Side-chain recognition between a minibinder and a DUF7053 protein

The target is a DUF7053 domain-containing protein from Pleosporomycetidae, possibly a single domain of it.

Target sequence: MAPTTTVSTPLTTSTPELVVATMHNHEAFIKITTPALITYSKTSTEEPAVDVPITYSVTDKKLMGQTTYTLTLTNRATGIDTHVVAKPPVGSLIIKGEWRVVDGAIKEDVTIDTQFPMKNMVKGNIEKTHPEQHMGLIAEAGKA

Starting binder sequence: MSPKSAKEVIEEAIILVKKLMDFYDIPPLPRHVRKLLKFALRVVLKRRGLPGSTEFSGFLNQPD

Backbone model:
Amino acid sequence: MAPTTTVSTPLTTSTPELVVATMHNHEAFIKITTPALITYSKTSTEEPAVDVPITYSVTDKKLMGQTTYTLTLTNRATGIDTHVVAKPPVGSLIIKGEWRVVDGAIKEDVTIDTQFPMKNMVKGNIEKTHPEQHMGLIAEAGKA
Amino acid sequence: MSPKSAKEVIEEAIILVKKLMDFYDIPPLPRHVRKLLKFALRVVLKRRGLPGSTEFSGFLNQPD
């Protein structure tokens, strides 16, 4: 199945190994990829490991309040998979991400499952804001 | 359960649109777009023999 969009960012200041290690640090990953974060908490009992899904409840700030969604992070050998189940006022929103450090870059493949016209709005927002998240991960990895 | 009036339905729709805009980080509509929508709404309501709705005007005239 083809992704809805792909965002790719070259590694200019770090190594693939360090960037993957930063992705596997779930506190760092969530804080870097969730700029409006109010709080989060782990809701599964398993410890993070490669191929083990870990579920979080994440609360983000909105202009008129806040929203809480379910985030599942699964470490992979060369990256991380993300699965967001959000609760819009009507309809549904599920966002899946496959983050891989390949060919000297962070390559993020995103699949968006929601209703028209919201799908195109979410796609545009990801394309606009996710390069900064990639650069944030690369910068954090460089502090090792 | 009482049937909802056109006014009540419109008010509920406006509230939902505001919630959707907040959830999806959609900024308020530009002023000229709001004015065109207000004009178009008044034309449609007049064609259907419905009274103008000040609730639509309030939503369309609101600042961000």
């Amino acid at each position: 199945m083809a992704p809805t969009t792909t965002v790719s960012t070259p590694l200019t200041t770090s190594t693939p190994e360090l960037v993957v290690a930063t992705m596997h640090n779930h506190e760092a990953f969530i804080k870097i990829t969730t700029p409006a974060l109010i709080t989060y908490s782990k809701t599964s009992t398993e410890e993070p490991a490669v191929d083990v899904p870990i579920t979080y409840s994440v609360t983000d700030k909105k202009l008129m309040g806040q929203t809480t969604y379910t985030l599942t992070l699964t470490n992979r050998a060369t990256g991380i998979d993300t699965h967001v189940v959000a609760k819009p006022p009507v309809g549904s929103l599920i966002i899946k991400g496959e983050w891989r450090v390949v060919d000297g870059a962070i390559k993020e493949d995103v699949t968006i499952d929601t209703q028209f016209p919201m799908k195109n709005m979410v796609k545009g927002n990801i394309e606009k804001t996710h390069p900064e998240q990639h650069m944030g991960l690369i910068a954090e990895a460089g502090k090792a | 359960m009482s049937p909802k009036s056109a006014k009540e339905v419109i008010e509920e729709a406006i509230i939902l649109v505001k919630k959707l805009m907040d959830f999806y980080d959609i900024p308020p509509l530009p002023r000229h777009v709001r004015k065109l929508l207000k004009f178009a709404l008044r034309v449609v309501l007049k064609r259907r023999g419905l009274p103008g709705s000040t609730e639509f005007s309030g939503f369309l005239n609101q600042p961000d």

All structures and changes in binding described here are computational predictions, not experimental observations.

The first round mutates the binder's first helix with D22→Y/Y24→E, and the variant ranks lower than the starting design. Originally, D22 hydrogen-bonds to the backbone of target L63 and M64, while Y24 rests against target P88, M118 and V122. The variant cannot be placed on the target with confidence, so its own contacts are unknown. A charged glutamate is probably a poor substitute for a ring among nonpolar side chains, and tyrosine may be too long to make the aspartate's bonds.

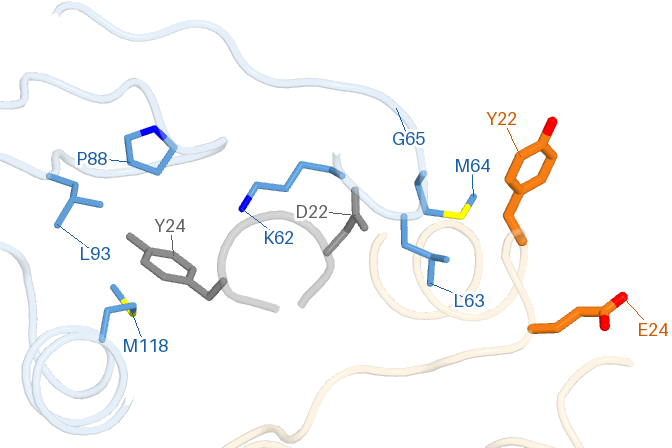
D22→Y/Y24→E laid onto the earlier pose near target L63, M64, P88 and M118, with old side chains gray, new ones orange and target residues blue. In every panel, a dashed line is a polar contact in that particular model; only those that persist from model to model count as bonds in the text.

Next comes L20→F/I26→N, which ranks below the starting design, still the best design so far. Binder L20 lies against target P89 and V90, and I26, in the loop after the first helix, touches target M121. No reliable binding mode emerges for the variant. Phenylalanine keeps the nonpolar character but changes the shape, while asparagine offers an amide to a methionine that usually prefers hydrocarbon. Either could be responsible.

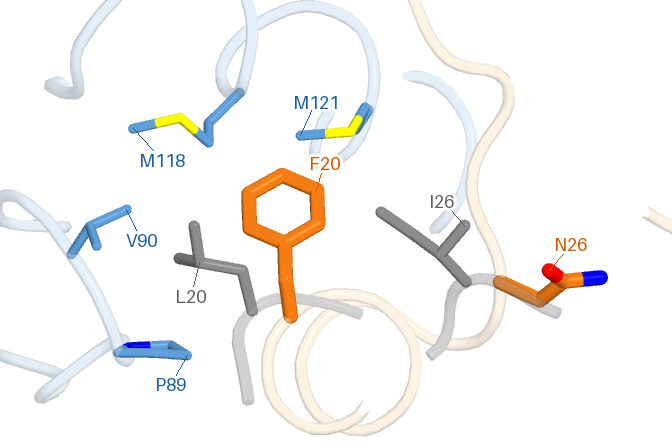
L20→F/I26→N with target P89, V90, M118 and M121.

With L20→W/Y24→S, the design ranks lower, and its position on the target is uncertain. Tryptophan is much bulkier than the leucine that meets target P89 and V90, and serine is too short to fill the tyrosine's place beside target P88, M118 and V122. Adding volume at one position and removing it a helical turn away evidently does not balance out here.

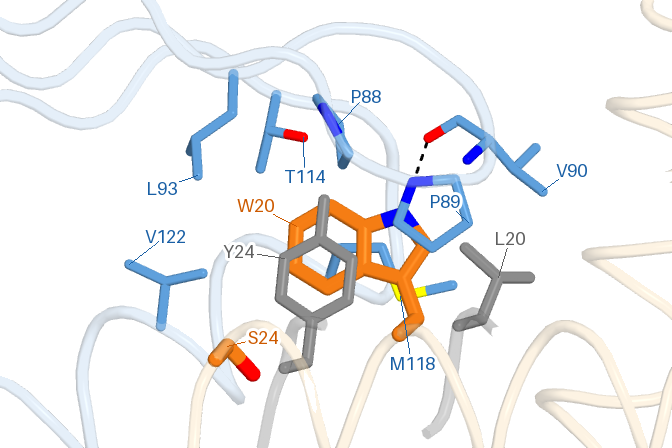
L20→W/Y24→S among target P88, P89, V90, M118 and V122.

The fourth round, L16→D/D25→N, ranks lower than the best design so far. Binder L16 makes a nonpolar contact with target V90, and the loop residue D25 forms a salt bridge with target K62. The variant has no dependable pose, but the likely costs are easy to see: aspartate puts a charge beside a valine, and asparagine removes the charge that pairs with the lysine.

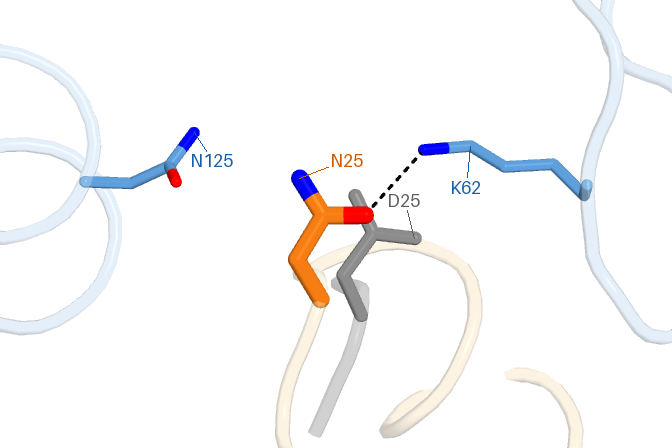
D25→N with target K62 and N125.

L16→R/L20→F gives a lower-ranking design whose docking remains unresolved. Both binder leucines originally touch target V90, and L20 also reaches target P89. Proline and valine side chains have nothing to offer an arginine's charged tip, and a flat ring may fit them less well than a branched leucine does.

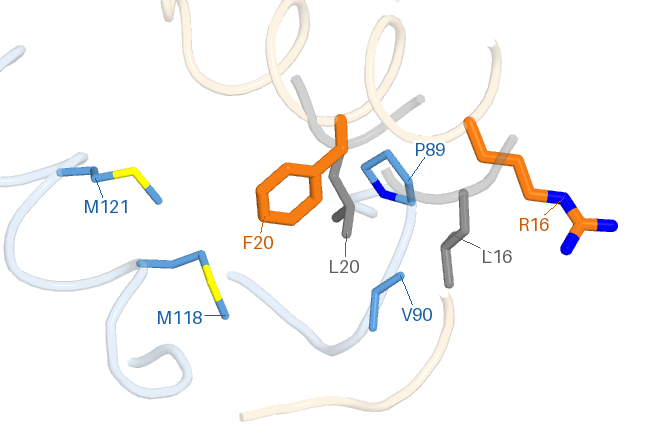
L16→R/L20→F near target P89, V90, M118 and M121.

In the sixth round, F23→M/Y24→R ranks lower. Binder F23 sits against target K87, P88, P89 and L93, and its backbone hydrogen-bonds to target K62. Aromatic rings often stack well on prolines, and both F23 and Y24 meet target P88. Exchanging these rings for flexible chains, one of them charged, plausibly explains why the prediction no longer settles on a convincing complex.

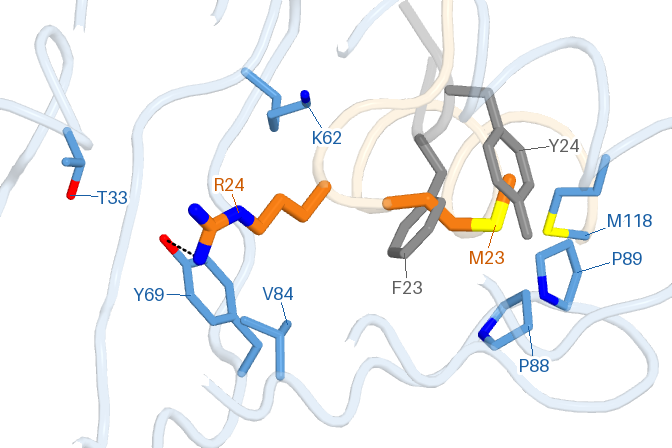
F23→M/Y24→R with target K62, Y69, P88, P89 and M118.

The pair L20→F/F23→R ranks beneath the best design so far and yields no trustworthy pose. Both original binder residues touch target P89, so this proline has its partners changed on two fronts. Arginine would also bring a charge to the nonpolar site by target P88 and L93. Phenylalanine at position 20 has now appeared in several lower-ranking variants, though never alone.

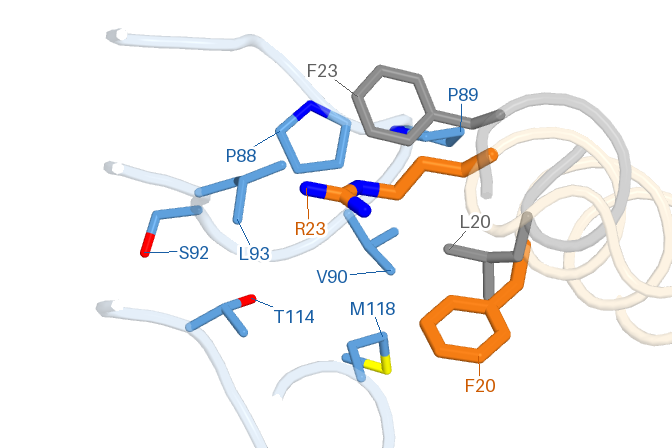
L20→F/F23→R laid onto the earlier pose beside target P88, P89, V90 and L93.

Round eight introduces P51→A/S57→D, and the variant ranks lower, with no clear placement on the target. Neither binder P51, in a loop, nor S57, in the third helix, has a consistent target contact to lose. The contacts do not explain this result, although an effect on the binder's own fold is possible.

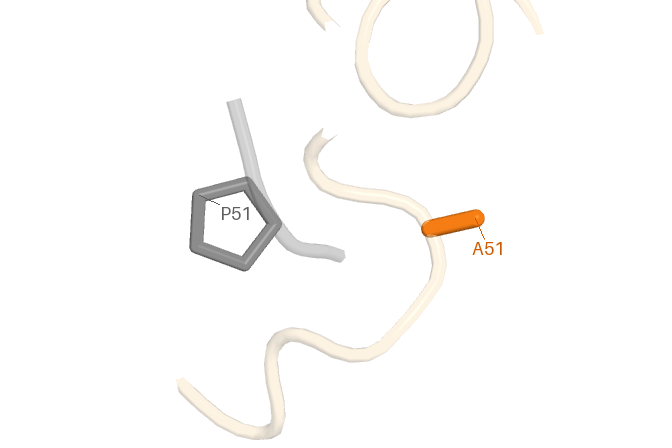
P51→A laid onto the earlier pose, with no target residue near enough to draw.

A lower rank follows L16→Y/Y24→R, for which the modelled complex is unreliable. A larger ring replaces the leucine next to target V90, and arginine replaces the tyrosine against target P88, M118 and V122. Position 24 has now been acidic, basic, and small and polar, and its loss of a broad nonpolar face is a feature common to all those variants.

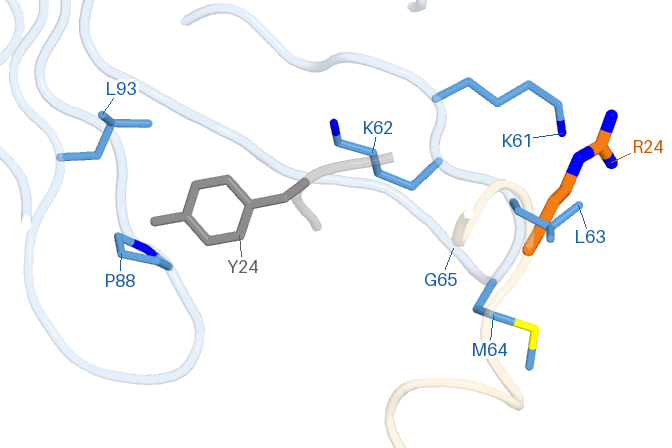
Y24→R laid onto the earlier pose near target K62, L63, M64, P88 and L93.

In round ten, A6→I/R31→K ranks about level with the best design so far and is not kept. Binder position 6 in the first helix and position 31 in the second make no lasting contact with the target, before or after. The larger hydrophobic side chain and the exchange of one positive residue for another both appear to be tolerated.

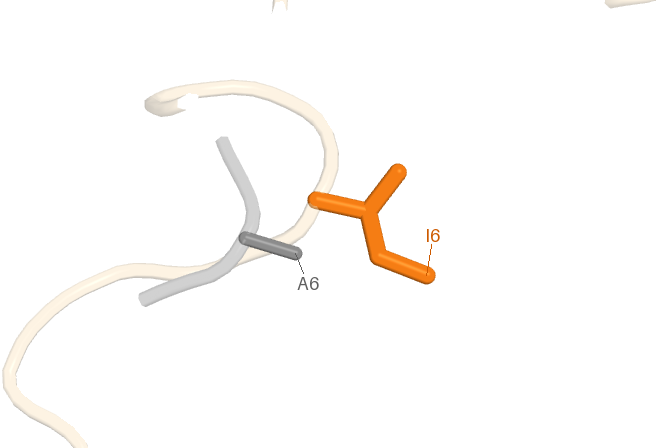
A6→I, with no target residue close enough to show.

The design carrying K19→M/Y24→M ranks lower. Binder K19 originally leans on target P89, presumably through the hydrocarbon part of its side chain, which methionine might mimic. Methionine also keeps position 24 nonpolar for target P88, M118 and V122, yet no well-defined pose results. This suggests that the site needs the size and rigidity of the ring as well as hydrophobicity, although the change at position 19 may share the blame.

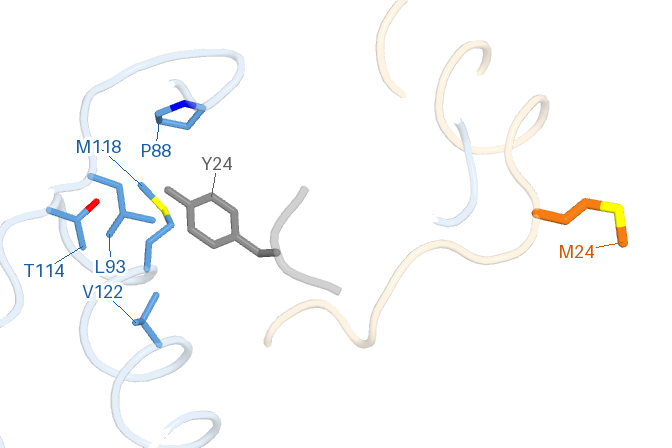
Y24→M laid onto the earlier pose among target P88, L93, T114, M118 and V122.

M21→A/G58→D leaves the rank essentially unchanged, and the starting design stays in place. Neither binder position engages the target consistently in either form, and a new contact between binder D22 and target L63 brings no evident benefit. Position 21 lies between residues that do touch the target, a reminder that neighbours along a helix point in different directions.

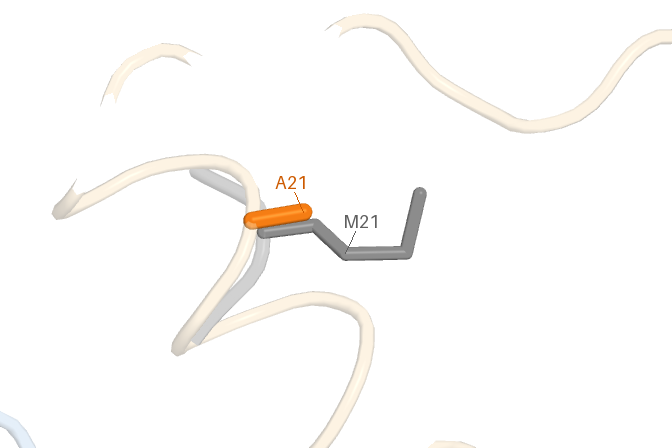
M21→A, with no target residue within drawing range.

Round thirteen tests D22→E/F23→M, which ranks lower and leaves the binding mode in doubt. Glutamate keeps the charge of binder D22 but adds a methylene, which could carry it past the backbone of target L63 and M64. Methionine again removes the ring that meets target P88 and P89. Even chemically mild substitutions can disturb contacts that depend on length and shape.

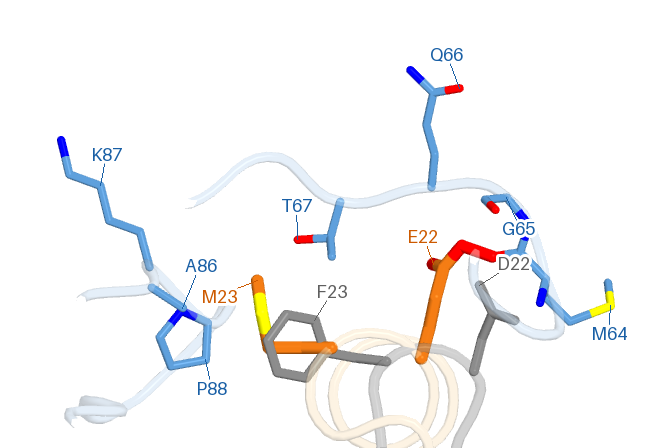
D22→E/F23→M with target M64, G65, A86, K87 and P88.

For L20→Y/Y24→D, the rank is lower and the docking uncertain. The variant enlarges the binder side chain beside target P89 and V90 and places a short, charged one at the site formed by target P88, M118 and V122. A tyrosine at position 20 apparently cannot stand in for the one removed from position 24.

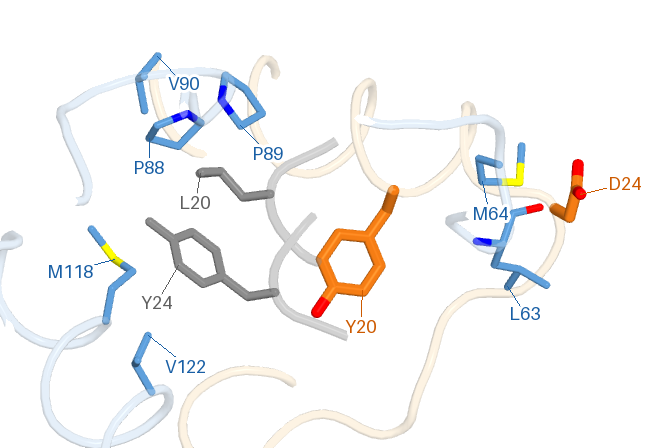
L20→Y/Y24→D laid onto the earlier pose near target P88, P89, V90, M118 and V122.

Round fifteen makes I15→E/D22→N, and this variant ranks higher, becoming the best design so far. Binder position 15, in the first helix, stays out of regular contact with the target. N22 still lies against target M64 and hydrogen-bonds to its backbone, but lacks the aspartate's bond to target L63, which binder P28 now touches. Asparagine retains the length of aspartate, unlike the tyrosine and glutamate tried earlier, and a neutral amide may be easier to bury beside a methionine. Glutamate may separately suit an exposed helical surface, so neither mutation can take sole credit. Both are carried forward.

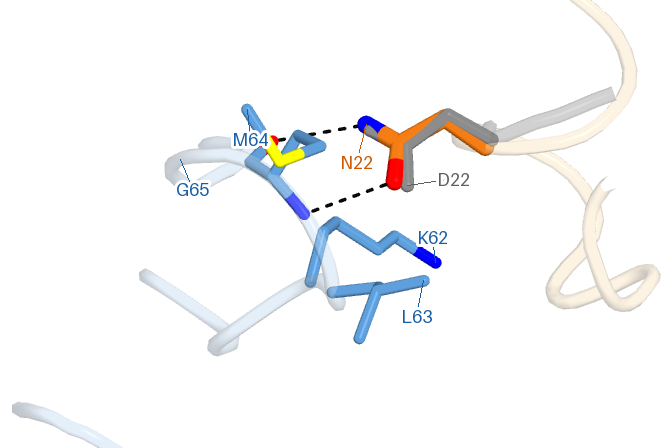
D22→N with target K62, L63, M64 and G65.

On this new background, K19→A/L20→Y ranks lower. Binder A19 still touches target P89. Y20 keeps the leucine's contacts with target P89 and V90, extends to P88 and M118, and hydrogen-bonds to the backbone of V90. A wider set of contacts therefore does not guarantee stronger predicted binding, and here it does not account for the outcome. The ring may strain the fit, consistent with the other aromatic variants at position 20, or the shorter side chain at position 19 may be costly.

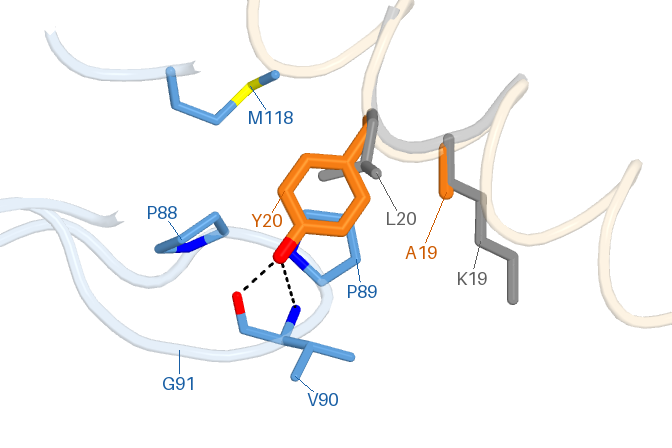
K19→A/L20→Y with target P88, P89, V90, G91 and M118.

K35→I/L45→M, both in the binder's second helix, ranks far higher than the best design so far. Where K35 has no persistent target contact, I35 nestles against P117 and M121 on a target helix. Position 45 remains clear of the interface. The first helix also adjusts: binder N22 gains a hydrogen bond to the backbone of target L63, F23 reaches target A86, and Y24 reaches target L93. Meanwhile, binder L20 loses target V90 and binder P28 loses target L63. The likeliest source of the gain is the isoleucine covering a nonpolar patch that lysine suits poorly, though M45 could contribute indirectly. Both mutations are kept.

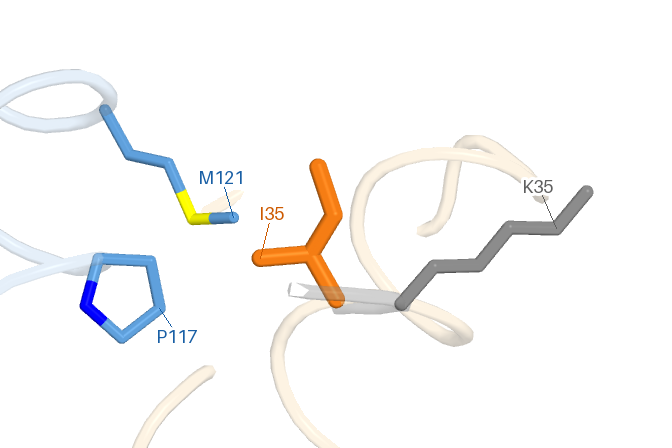
K35→I with target P117 and M121, the old binder laid onto the new pose.

Round eighteen, K7→E/H32→N, ranks about the same as the best design so far and is not adopted. The charge reversal at binder position 7 lies away from the target. At position 32 in the second helix, asparagine touches target M121 just as histidine does, so this contact does not seem to require a ring.

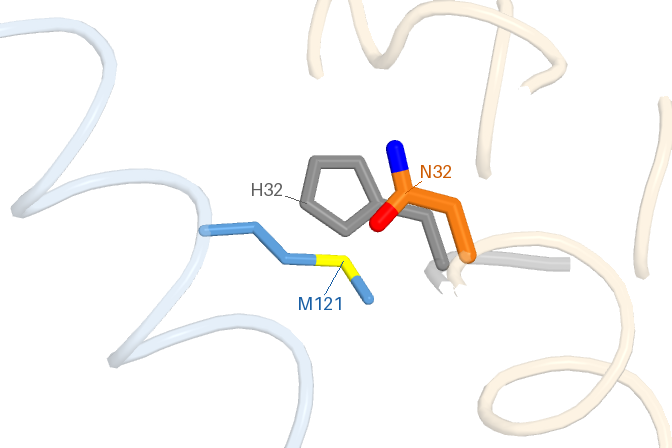
H32→N beside target M121.

The best design overall comes from round seventeen and carries I15→E/D22→N/K35→I/L45→M. It ranks far higher than the starting design, and its interface is predicted with confidence.

Final binder sequence: MSPKSAKEVIEEAIELVKKLMNFYDIPPLPRHVRILLKFALRVVMKRRGLPGSTEFSGFLNQPD

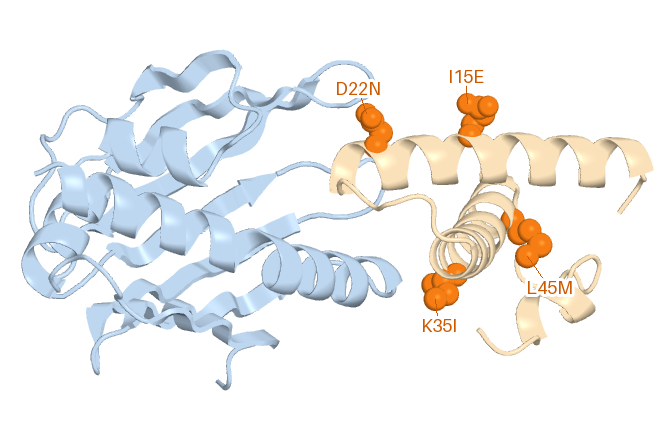
The final complex, with the target pale blue, the binder pale orange and side chains that differ from the start as orange spheres.

For this target, the predictions favor a largely nonpolar binder face with aromatic rings at positions 23 and 24. F23 covers target A86 through P89 and L93. Y24 meets target P88, L93, M118 and V122, and in the final design also hydrogen-bonds to target T114. Beside them, leucines at 16 and 20 and the lysine at 19 line target P89 and V90. The target helix bearing P117, M118 and M121 is best served by hydrophobic partners, supplied by binder I26, I35, L36 and F39, with histidine or asparagine acceptable at 32. Binder F39 and V43 also reach target V90, though these two and L36 are never varied.

Among the polar contacts, the predictions favor a short side chain at binder position 22, asparagine in the best design, for the backbone of target L63 and M64, and an aspartate at 25 for target K62. They disfavor replacing either ring at 23 and 24, putting an aromatic residue at 20, lengthening 22, placing a charge or a ring at 16, and making 26 polar. They also counsel care at 51 and 57, despite the absence of target contacts there. Because every mutation is tested with a partner, these preferences are inferred from pairs, and are best supported at positions 20 and 24, where several different substitutions point the same way.